# Shaping a minibinder for a rubrerythrin diiron-binding domain

The target is a rubrerythrin diiron-binding domain-containing protein from Eutreptiella gymnastica, and the sequence used here may represent just one domain of it.

Target sequence: MAVRRCVGGVQPLAGIHAVRTMQTQTKTARDHVLEVEIAGEEFYKKLAQTAPEPLDEVFSRLAAEEHEHHETLSKAFDVGNIPVLHESDIADVAHNIYKSIEKDRGMSKDMKSLLDIYIQARDMEAKNRDHYFKLAEEEKNPEAKKLWEFMALEEHKHYKAMDEMVKFVTDTDVWYYW

Starting minibinder, 75 residues: QPNNSPKSLEYKEKIKDVYFRLKAGDYKSPAEREADFQEYKRLLSEALHDPEIPPQAKDIVITLAELFGIPLDEL

Computed backbone of the complex, before any changes:
Amino acid sequence: MAVRRCVGGVQPLAGIHAVRTMQTQTKTARDHVLEVEIAGEEFYKKLAQTAPEPLDEVFSRLAAEEHEHHETLSKAFDVGNIPVLHESDIADVAHNIYKSIEKDRGMSKDMKSLLDIYIQARDMEAKNRDHYFKLAEEEKNPEAKKLWEFMALEEHKHYKAMDEMVKFVTDTDVWYYW
Amino acid sequence: QPNNSPKSLEYKEKIKDVYFRLKAGDYKSPAEREADFQEYKRLLSEALHDPEIPPQAKDIVITLAELFGIPLDEL
Repeated sequence: MAVRRCVGGVQPLAGIHAVRTMQTQTKTARDHVLEVEIAGEEFYKKLAQTAPEPLDEVFSRLAAEEHEHHETLSKAFDVGNIPVLHESDIADVAHNIYKSIEKDRGMSKDMKSLLDIYIQARDMEAKNRDHYFKLAEEEKNPEAKKLWEFMALEEHKHYKAMDEMVKFVTDTDVWYYW
Repeated sequence: QPNNSPKSLEYKEKIKDVYFRLKAGDYKSPAEREADFQEYKRLLSEALHDPEIPPQAKDIVITLAELFGIPLDEL
């Protein structure tokens, strides 16, 4: 039974059309989503290198998830192998980290100086989410459609993690500096 | 901040009040949220165009618009 190899609706026989649809998508469309995932990974790796503890953990986790997204899509495009898909808990992890910063000492100057970058990251995640939802809407193969919807929901979790960071930064200092 | 008039501080408090209601999201209906969102947008627009509001506060107004995805050409 294909269920054990393809959680989320991909399986050997039902996957033949998904494989062909994924493999016959235009090179520009495939390259675009793969490039987006690579760019996201590198962006979050850079933030993790400069972010103070414990924010660096949020960015390291986001980078790792962008990497996994790239690997998942590459396998789907090349051989139609969609691995077992695990829903991320990054929004909950990030929330708990932000609560611990608030409890302990609040926002540092270094955290505040990156606010524009956090806004950019949040907006990037929203655009990526919307693009995956659009791919899902246009998709005719039900298994490929489920993959696109999964990717969209994962990008939405990235959006939520960054949106909460943006609002957390704003809450602690914007009103003081008015 | 050295350039904040009472009028500037009044805008600050009004915007802050609506901001925290929007952030909390405890609305009973989408219409109630939409009303607060339009009030937030209106307050930001008024503050941005008021010559008594100092430049540092106007920079914050721009940031507060971006936080909720409000394009500057709509202020």

The site is mostly helical. One stretch of the target supplies Leu115, Asp116, Ile119 and Arg122. Another runs from Val166 through Lys167, Thr170, Asp171 and Val174 to an aromatic end made of Trp175, Tyr177 and Trp178.

All structures and binding outcomes here are computed, not measured. Each design adds substitutions to the best binder so far, called the reference. The first reference is the starting sequence, which has no reliable placement on the target.

## The binder's first and third helices

K12L, F20Y and Q56D leave computed binding about the same. Helix 1 loses a positive charge and gains a hydroxyl, while helix 3 gains an acid. The binder's placement remains uncertain, and the substitutions are dropped.

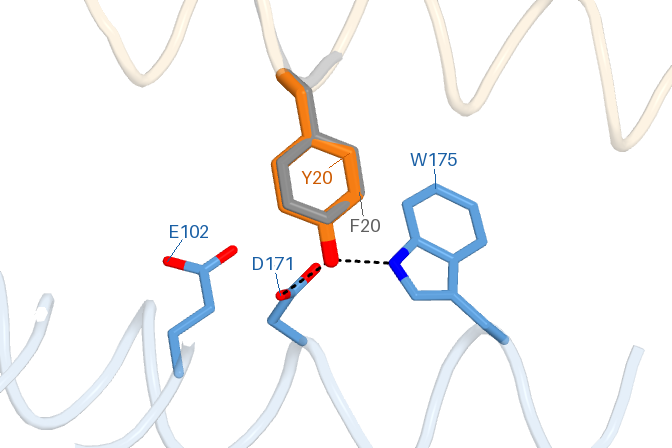
F20Y near target Glu102, Asp171 and Trp175, with the old binder laid onto the new pose, the old side chain gray, the new one orange and target residues blue. Each close-up shows one of several predicted models, with close polar atoms joined by dashes; the text goes by what most predictions agree on, which may be fewer bonds.

With Q1E, I60L and L67M, predicted binding again holds steady. The first loop gains an acid and two helix 3 side chains change shape while staying hydrophobic. No dependable pose emerges, so the reference stays.

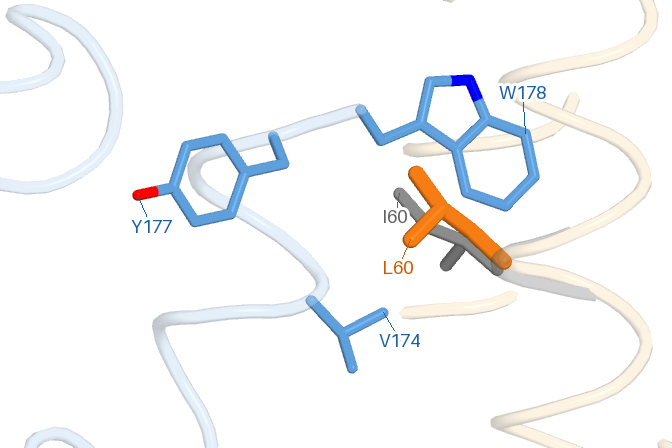
I60L near target Val174, Tyr177 and Trp178, with the old binder overlaid on the new pose.

D17A, P55A and L67R also make little difference to computed binding. Removing an acid from helix 1 and a proline from helix 3, while adding a positive charge to the latter, does not settle the binder into place.

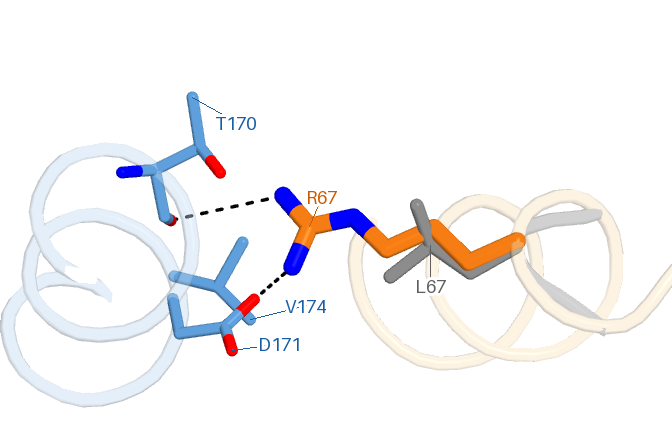
L67R near target Thr170, Asp171 and Val174, with the old binder overlaid on the new pose.

K12V and K16M send computed binding down. Both replace helix 1 lysines with hydrophobic residues, but without a trustworthy pose on either side, contacts cannot explain the loss.

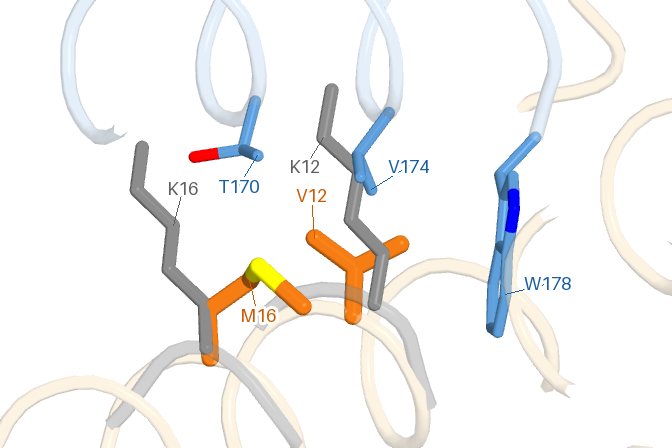
K12V and K16M with target Thr170, Val174 and Trp178, the old binder overlaid on the new pose.

F20W and L67V send computed binding sharply up, and the binder now has a defined pose. On helix 1, Trp20 rests against target Asp171. On helix 3, Val67 touches target Val166 and Lys167 and makes a backbone hydrogen bond to target Arg122. A compact valine may let the helix approach closely while tryptophan adds surface, though their contributions cannot be separated. This design becomes the reference.

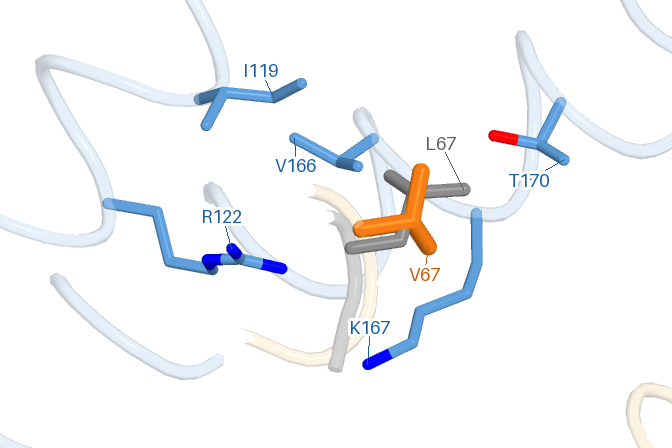
L67V among target Ile119, Arg122, Val166, Lys167 and Thr170.

## Around target Trp175, Asp171 and Arg122

After K12R, K16Y and E66P, predicted binding falls steeply. In the reference, both binder lysines lie against target Trp175, and Lys12 also hydrogen-bonds to its backbone and touches target Trp178. Lysine suits such a spot because its carbon chain can cover a ring while its tip stays polar. Binder Glu66 makes a backbone hydrogen bond to target Arg122, in a helical turn that proline could distort. The variant has no clear pose.

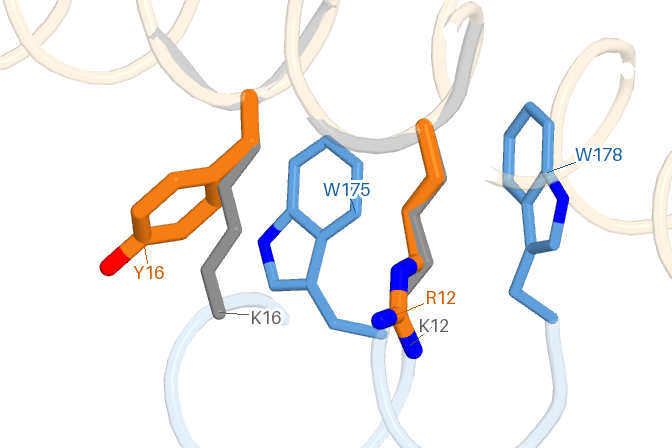
K12R and K16Y beside target Trp175 and Trp178, with the variant placed on the reference pose.

Y19F, K23R and I60T bring a large drop in computed binding. Without its hydroxyl, binder residue 19 loses hydrogen bonds to target Asp171 and the Lys167 backbone, keeping only its contact with Trp175. Binder Arg23 preserves the salt bridge to target Asp171 and adds a hydrogen bond to Thr170. Binder Thr60 trades packing against target Val174 and Tyr177 for a hydrogen bond to the Tyr177 backbone. The new polar contacts apparently do not repay what is lost.

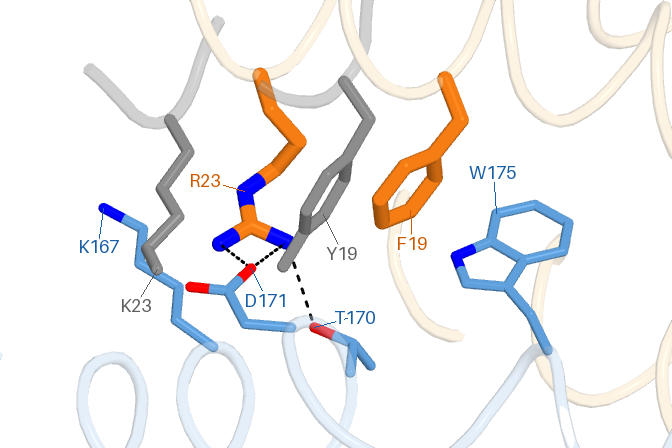
Y19F and K23R facing target Lys167, Thr170, Asp171 and Trp175.

With A57I, V61A and E66Q, all on helix 3, computed binding goes up. Binder Glu66 sits close to target Asp116, and neutral glutamine plausibly relieves that repulsion while keeping the contacts with target Ile119 and Arg122. Around target Trp178, the larger Ile57 maintains contact, Ala61 only grazes it, and binder Tyr11 and Lys12 gain packing and a hydrogen bond, respectively. Binder Thr63 takes over from Ile60 against target Val174. All three substitutions enter the reference.

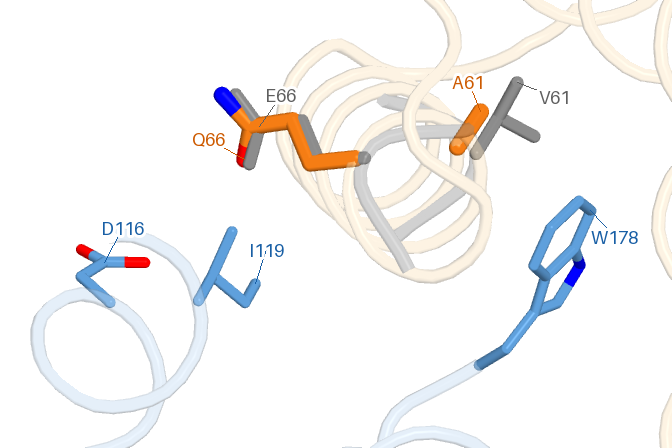
E66Q and V61A with target Asp116, Ile119 and Trp178.

K12V, Y19E and A61V lower computed binding greatly, and the pose becomes uncertain. Valine cannot make binder Lys12's hydrogen bonds to the target backbone at Trp175 and Trp178. Glu19 would put an acid beside target Asp171, where tyrosine donates a hydrogen bond. Either seems a likelier cause than Val61, which an earlier reference accommodates.

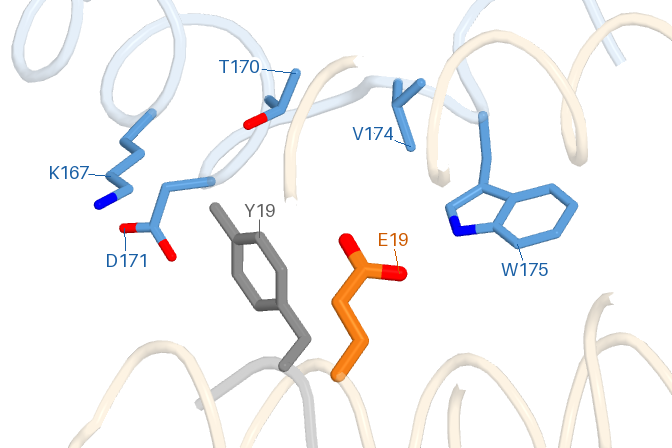
Y19E near target Lys167, Thr170, Asp171, Val174 and Trp175.

For K16Q, Y19R and Q66N, predicted binding is far below the reference, with no reliable placement. Arginine could complement target Asp171 in charge, but it lacks the ring that binder Tyr19 sets against target Thr170 and Trp175. The other two substitutions shorten side chains that reach target Trp175 and Ile119, so lost packing may contribute.

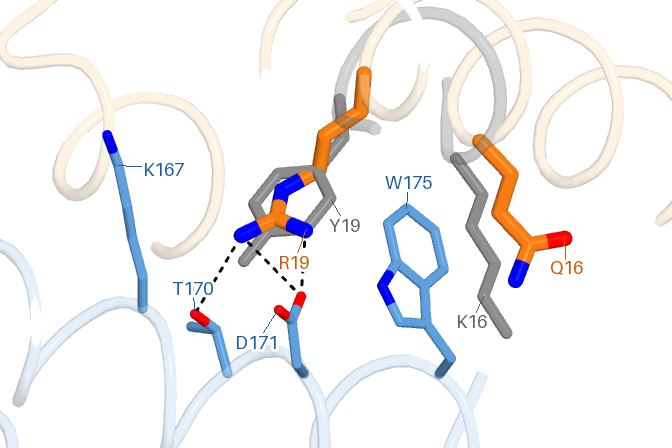
Y19R and K16Q near target Lys167, Thr170, Asp171 and Trp175.

## Along helix 3, between target Trp178 and Lys167

Combining K16L, I57L and F68R takes computed binding a long way down. In the reference, these positions touch target Trp175, Trp178 and Lys167, respectively. Arg68 would bring a positive charge toward that lysine, although the variant's pose is too uncertain to confirm any repulsion.

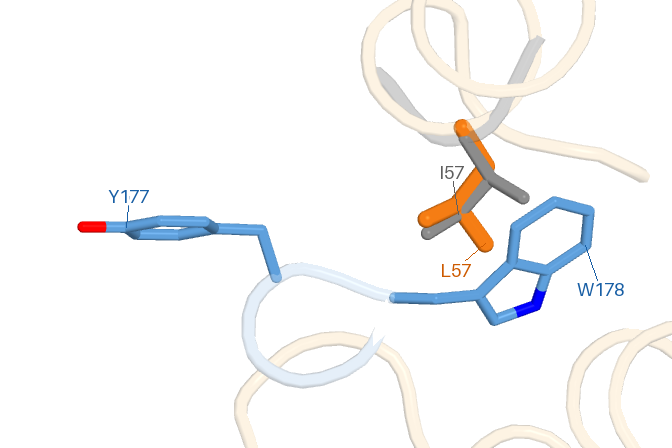
I57L beside target Tyr177 and Trp178.

K16I, I57L and F68Y also reduce predicted binding heavily. All three positions keep their target partners, but binder Tyr11 loses target Trp178 and binder Thr63 loses target Val174. Altered side-chain shapes may loosen neighboring packing, though the contacts only partly explain so large a fall.

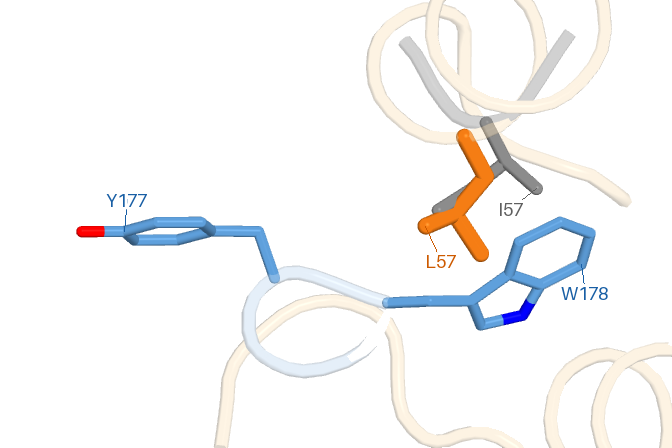
I57L with target Tyr177 and Trp178.

With V67W and F68W, computed binding plunges and no clear pose remains. Binder Val67 nestles against target Val166, Lys167 and Thr170, with Phe68 also against that lysine. Two tryptophans are probably too bulky for this end of the helix.

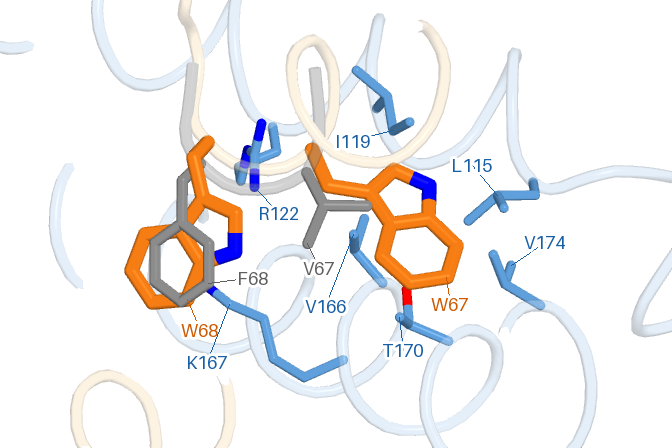
V67W and F68W near target Ile119, Arg122, Val166, Lys167 and Thr170, with the variant placed on the reference pose.

K16R, T63L and G69D push computed binding far down, and the binder shifts. Arg16 still meets target Trp175, but Leu63 loses threonine's contact with target Val174. In the loop, where glycine brushes target Arg122, Asp69 finds no lasting partner. Binder Lys23 also loses its salt bridge to target Asp171, Gln66 its backbone bond to target Arg122, and Tyr19 its packing against target Thr170. The cost appears to be spread across the interface.

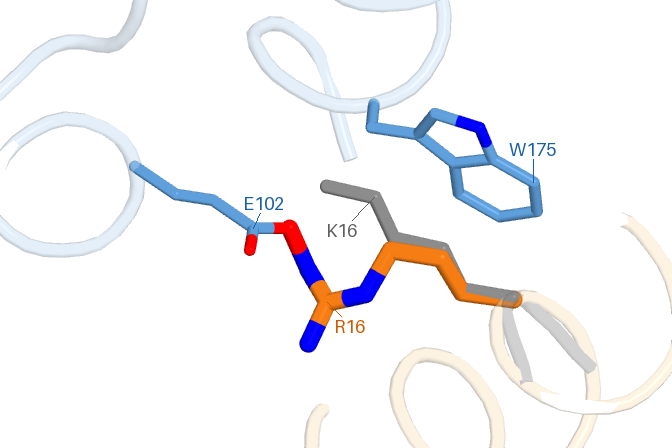
K16R near target Glu102 and Trp175, with the old binder overlaid on the new pose.

The pair K16A and I60M produces a steep decline in predicted binding and leaves the placement unresolved. Alanine removes most of the side chain lying against target Trp175. Methionine replaces a branched residue against target Tyr177 and Trp178 with a more flexible one. Either could weaken packing on these rings.

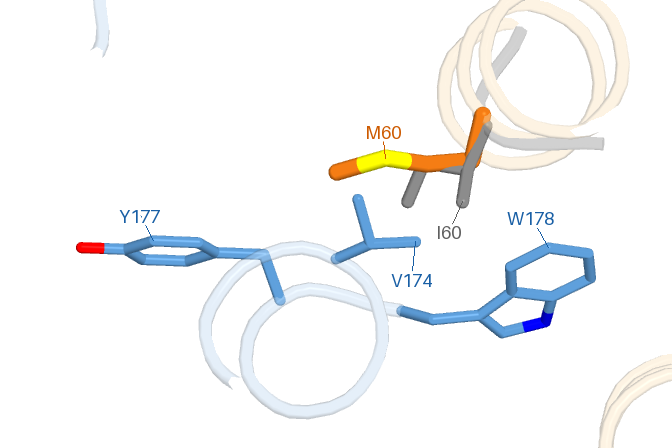
I60M near target Val174, Tyr177 and Trp178.

Y11E, I60L and F68Y cut computed binding severely. Binder Glu11 hardly reaches target Trp178, Lys12 loses its hydrogen bond to that residue's backbone, and Thr63 leaves target Val174. Meanwhile, binder Leu60 gains target Val174, binder Ala47 and Ala61 pack against target Trp178, and Tyr68 stays on target Lys167. These added contacts seem a poor exchange for an aromatic partner and a hydrogen bond.

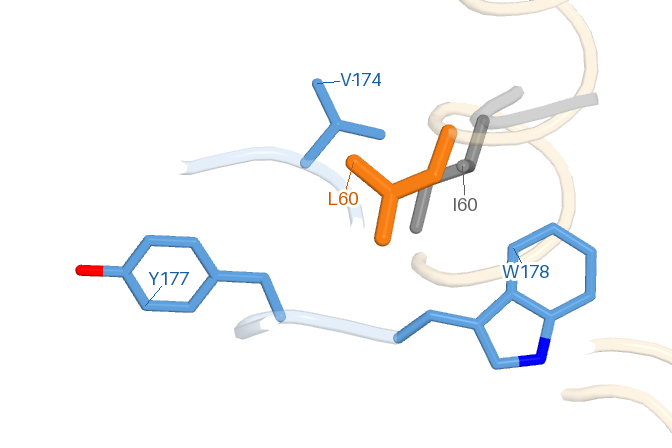
I60L beside target Val174, Tyr177 and Trp178.

After S8F, I57V and V67A, computed binding is much lower and the pose is undefined. Phenylalanine removes the helix 1 hydroxyl with which Ser8 can hydrogen-bond to target Trp178. Val57 offers that tryptophan less surface, and Ala67 probably underfills the space beside target Val166, Lys167 and Thr170.

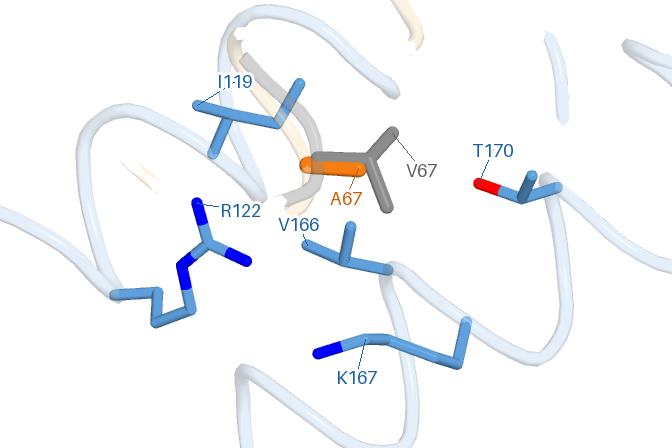
V67A among target Ile119, Arg122, Val166, Lys167 and Thr170, with the variant placed on the reference pose.

K28E, Q66K and F68M raise computed binding. Binder Lys66 keeps the packing against target Ile119 and the backbone bond to target Arg122. Its charge may suit nearby target Asp116, although no salt bridge is seen. Flexible Met68 takes phenylalanine's place against target Lys167, and binder loop residue 28 has no stable target contact before or after. The contacts alone do not explain the gain, and all three substitutions are kept.

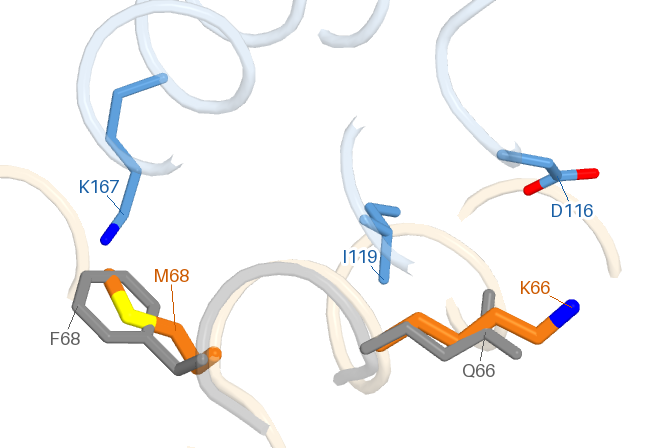
Q66K and F68M with target Asp116, Ile119 and Lys167.

## The whole interface

The best design overall carries F20W, K28E, A57I, V61A, E66K, L67V and F68M. Its predicted binding is far above that of the start, and its interface is modelled with confidence.

Final sequence: QPNNSPKSLEYKEKIKDVYWRLKAGDYESPAEREADFQEYKRLLSEALHDPEIPPQIKDIAITLAKVMGIPLDEL

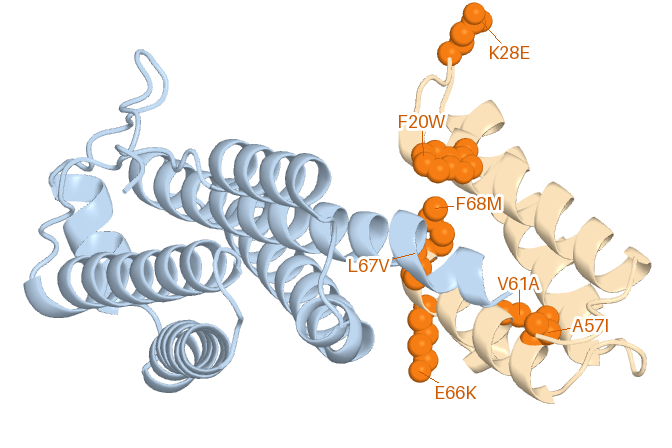
The final complex, with the target pale blue, the binder pale orange and side chains that differ from the start shown as orange spheres.

The predictions favor a binder that surrounds the target's aromatic end with two helices. Helix 1 offers hydrogen bonds from Ser8 and Lys12, a ring from Tyr11, and carbon chains from Lys12, Ile15 and Lys16. Helix 3 adds hydrophobic Ile57, Ile60 and Leu64, with Thr63 against target Val174. Around target Asp171, the favored binder residues are a hydrogen-bonding tyrosine at 19, a broad ring at 20 and a positive charge at 23.

Near target Arg122 and Lys167, the predictions favor a long, nonacidic side chain at binder position 66, valine at 67 and methionine at 68, with the backbone placed to accept hydrogen bonds from that arginine. They disfavor replacing binder Lys12, Lys16, Tyr19 or Ile60, making residue 67 much larger or smaller, and putting arginine, tyrosine or tryptophan at 68. Because every design changes several residues at once, each of these preferences is an inference from combinations.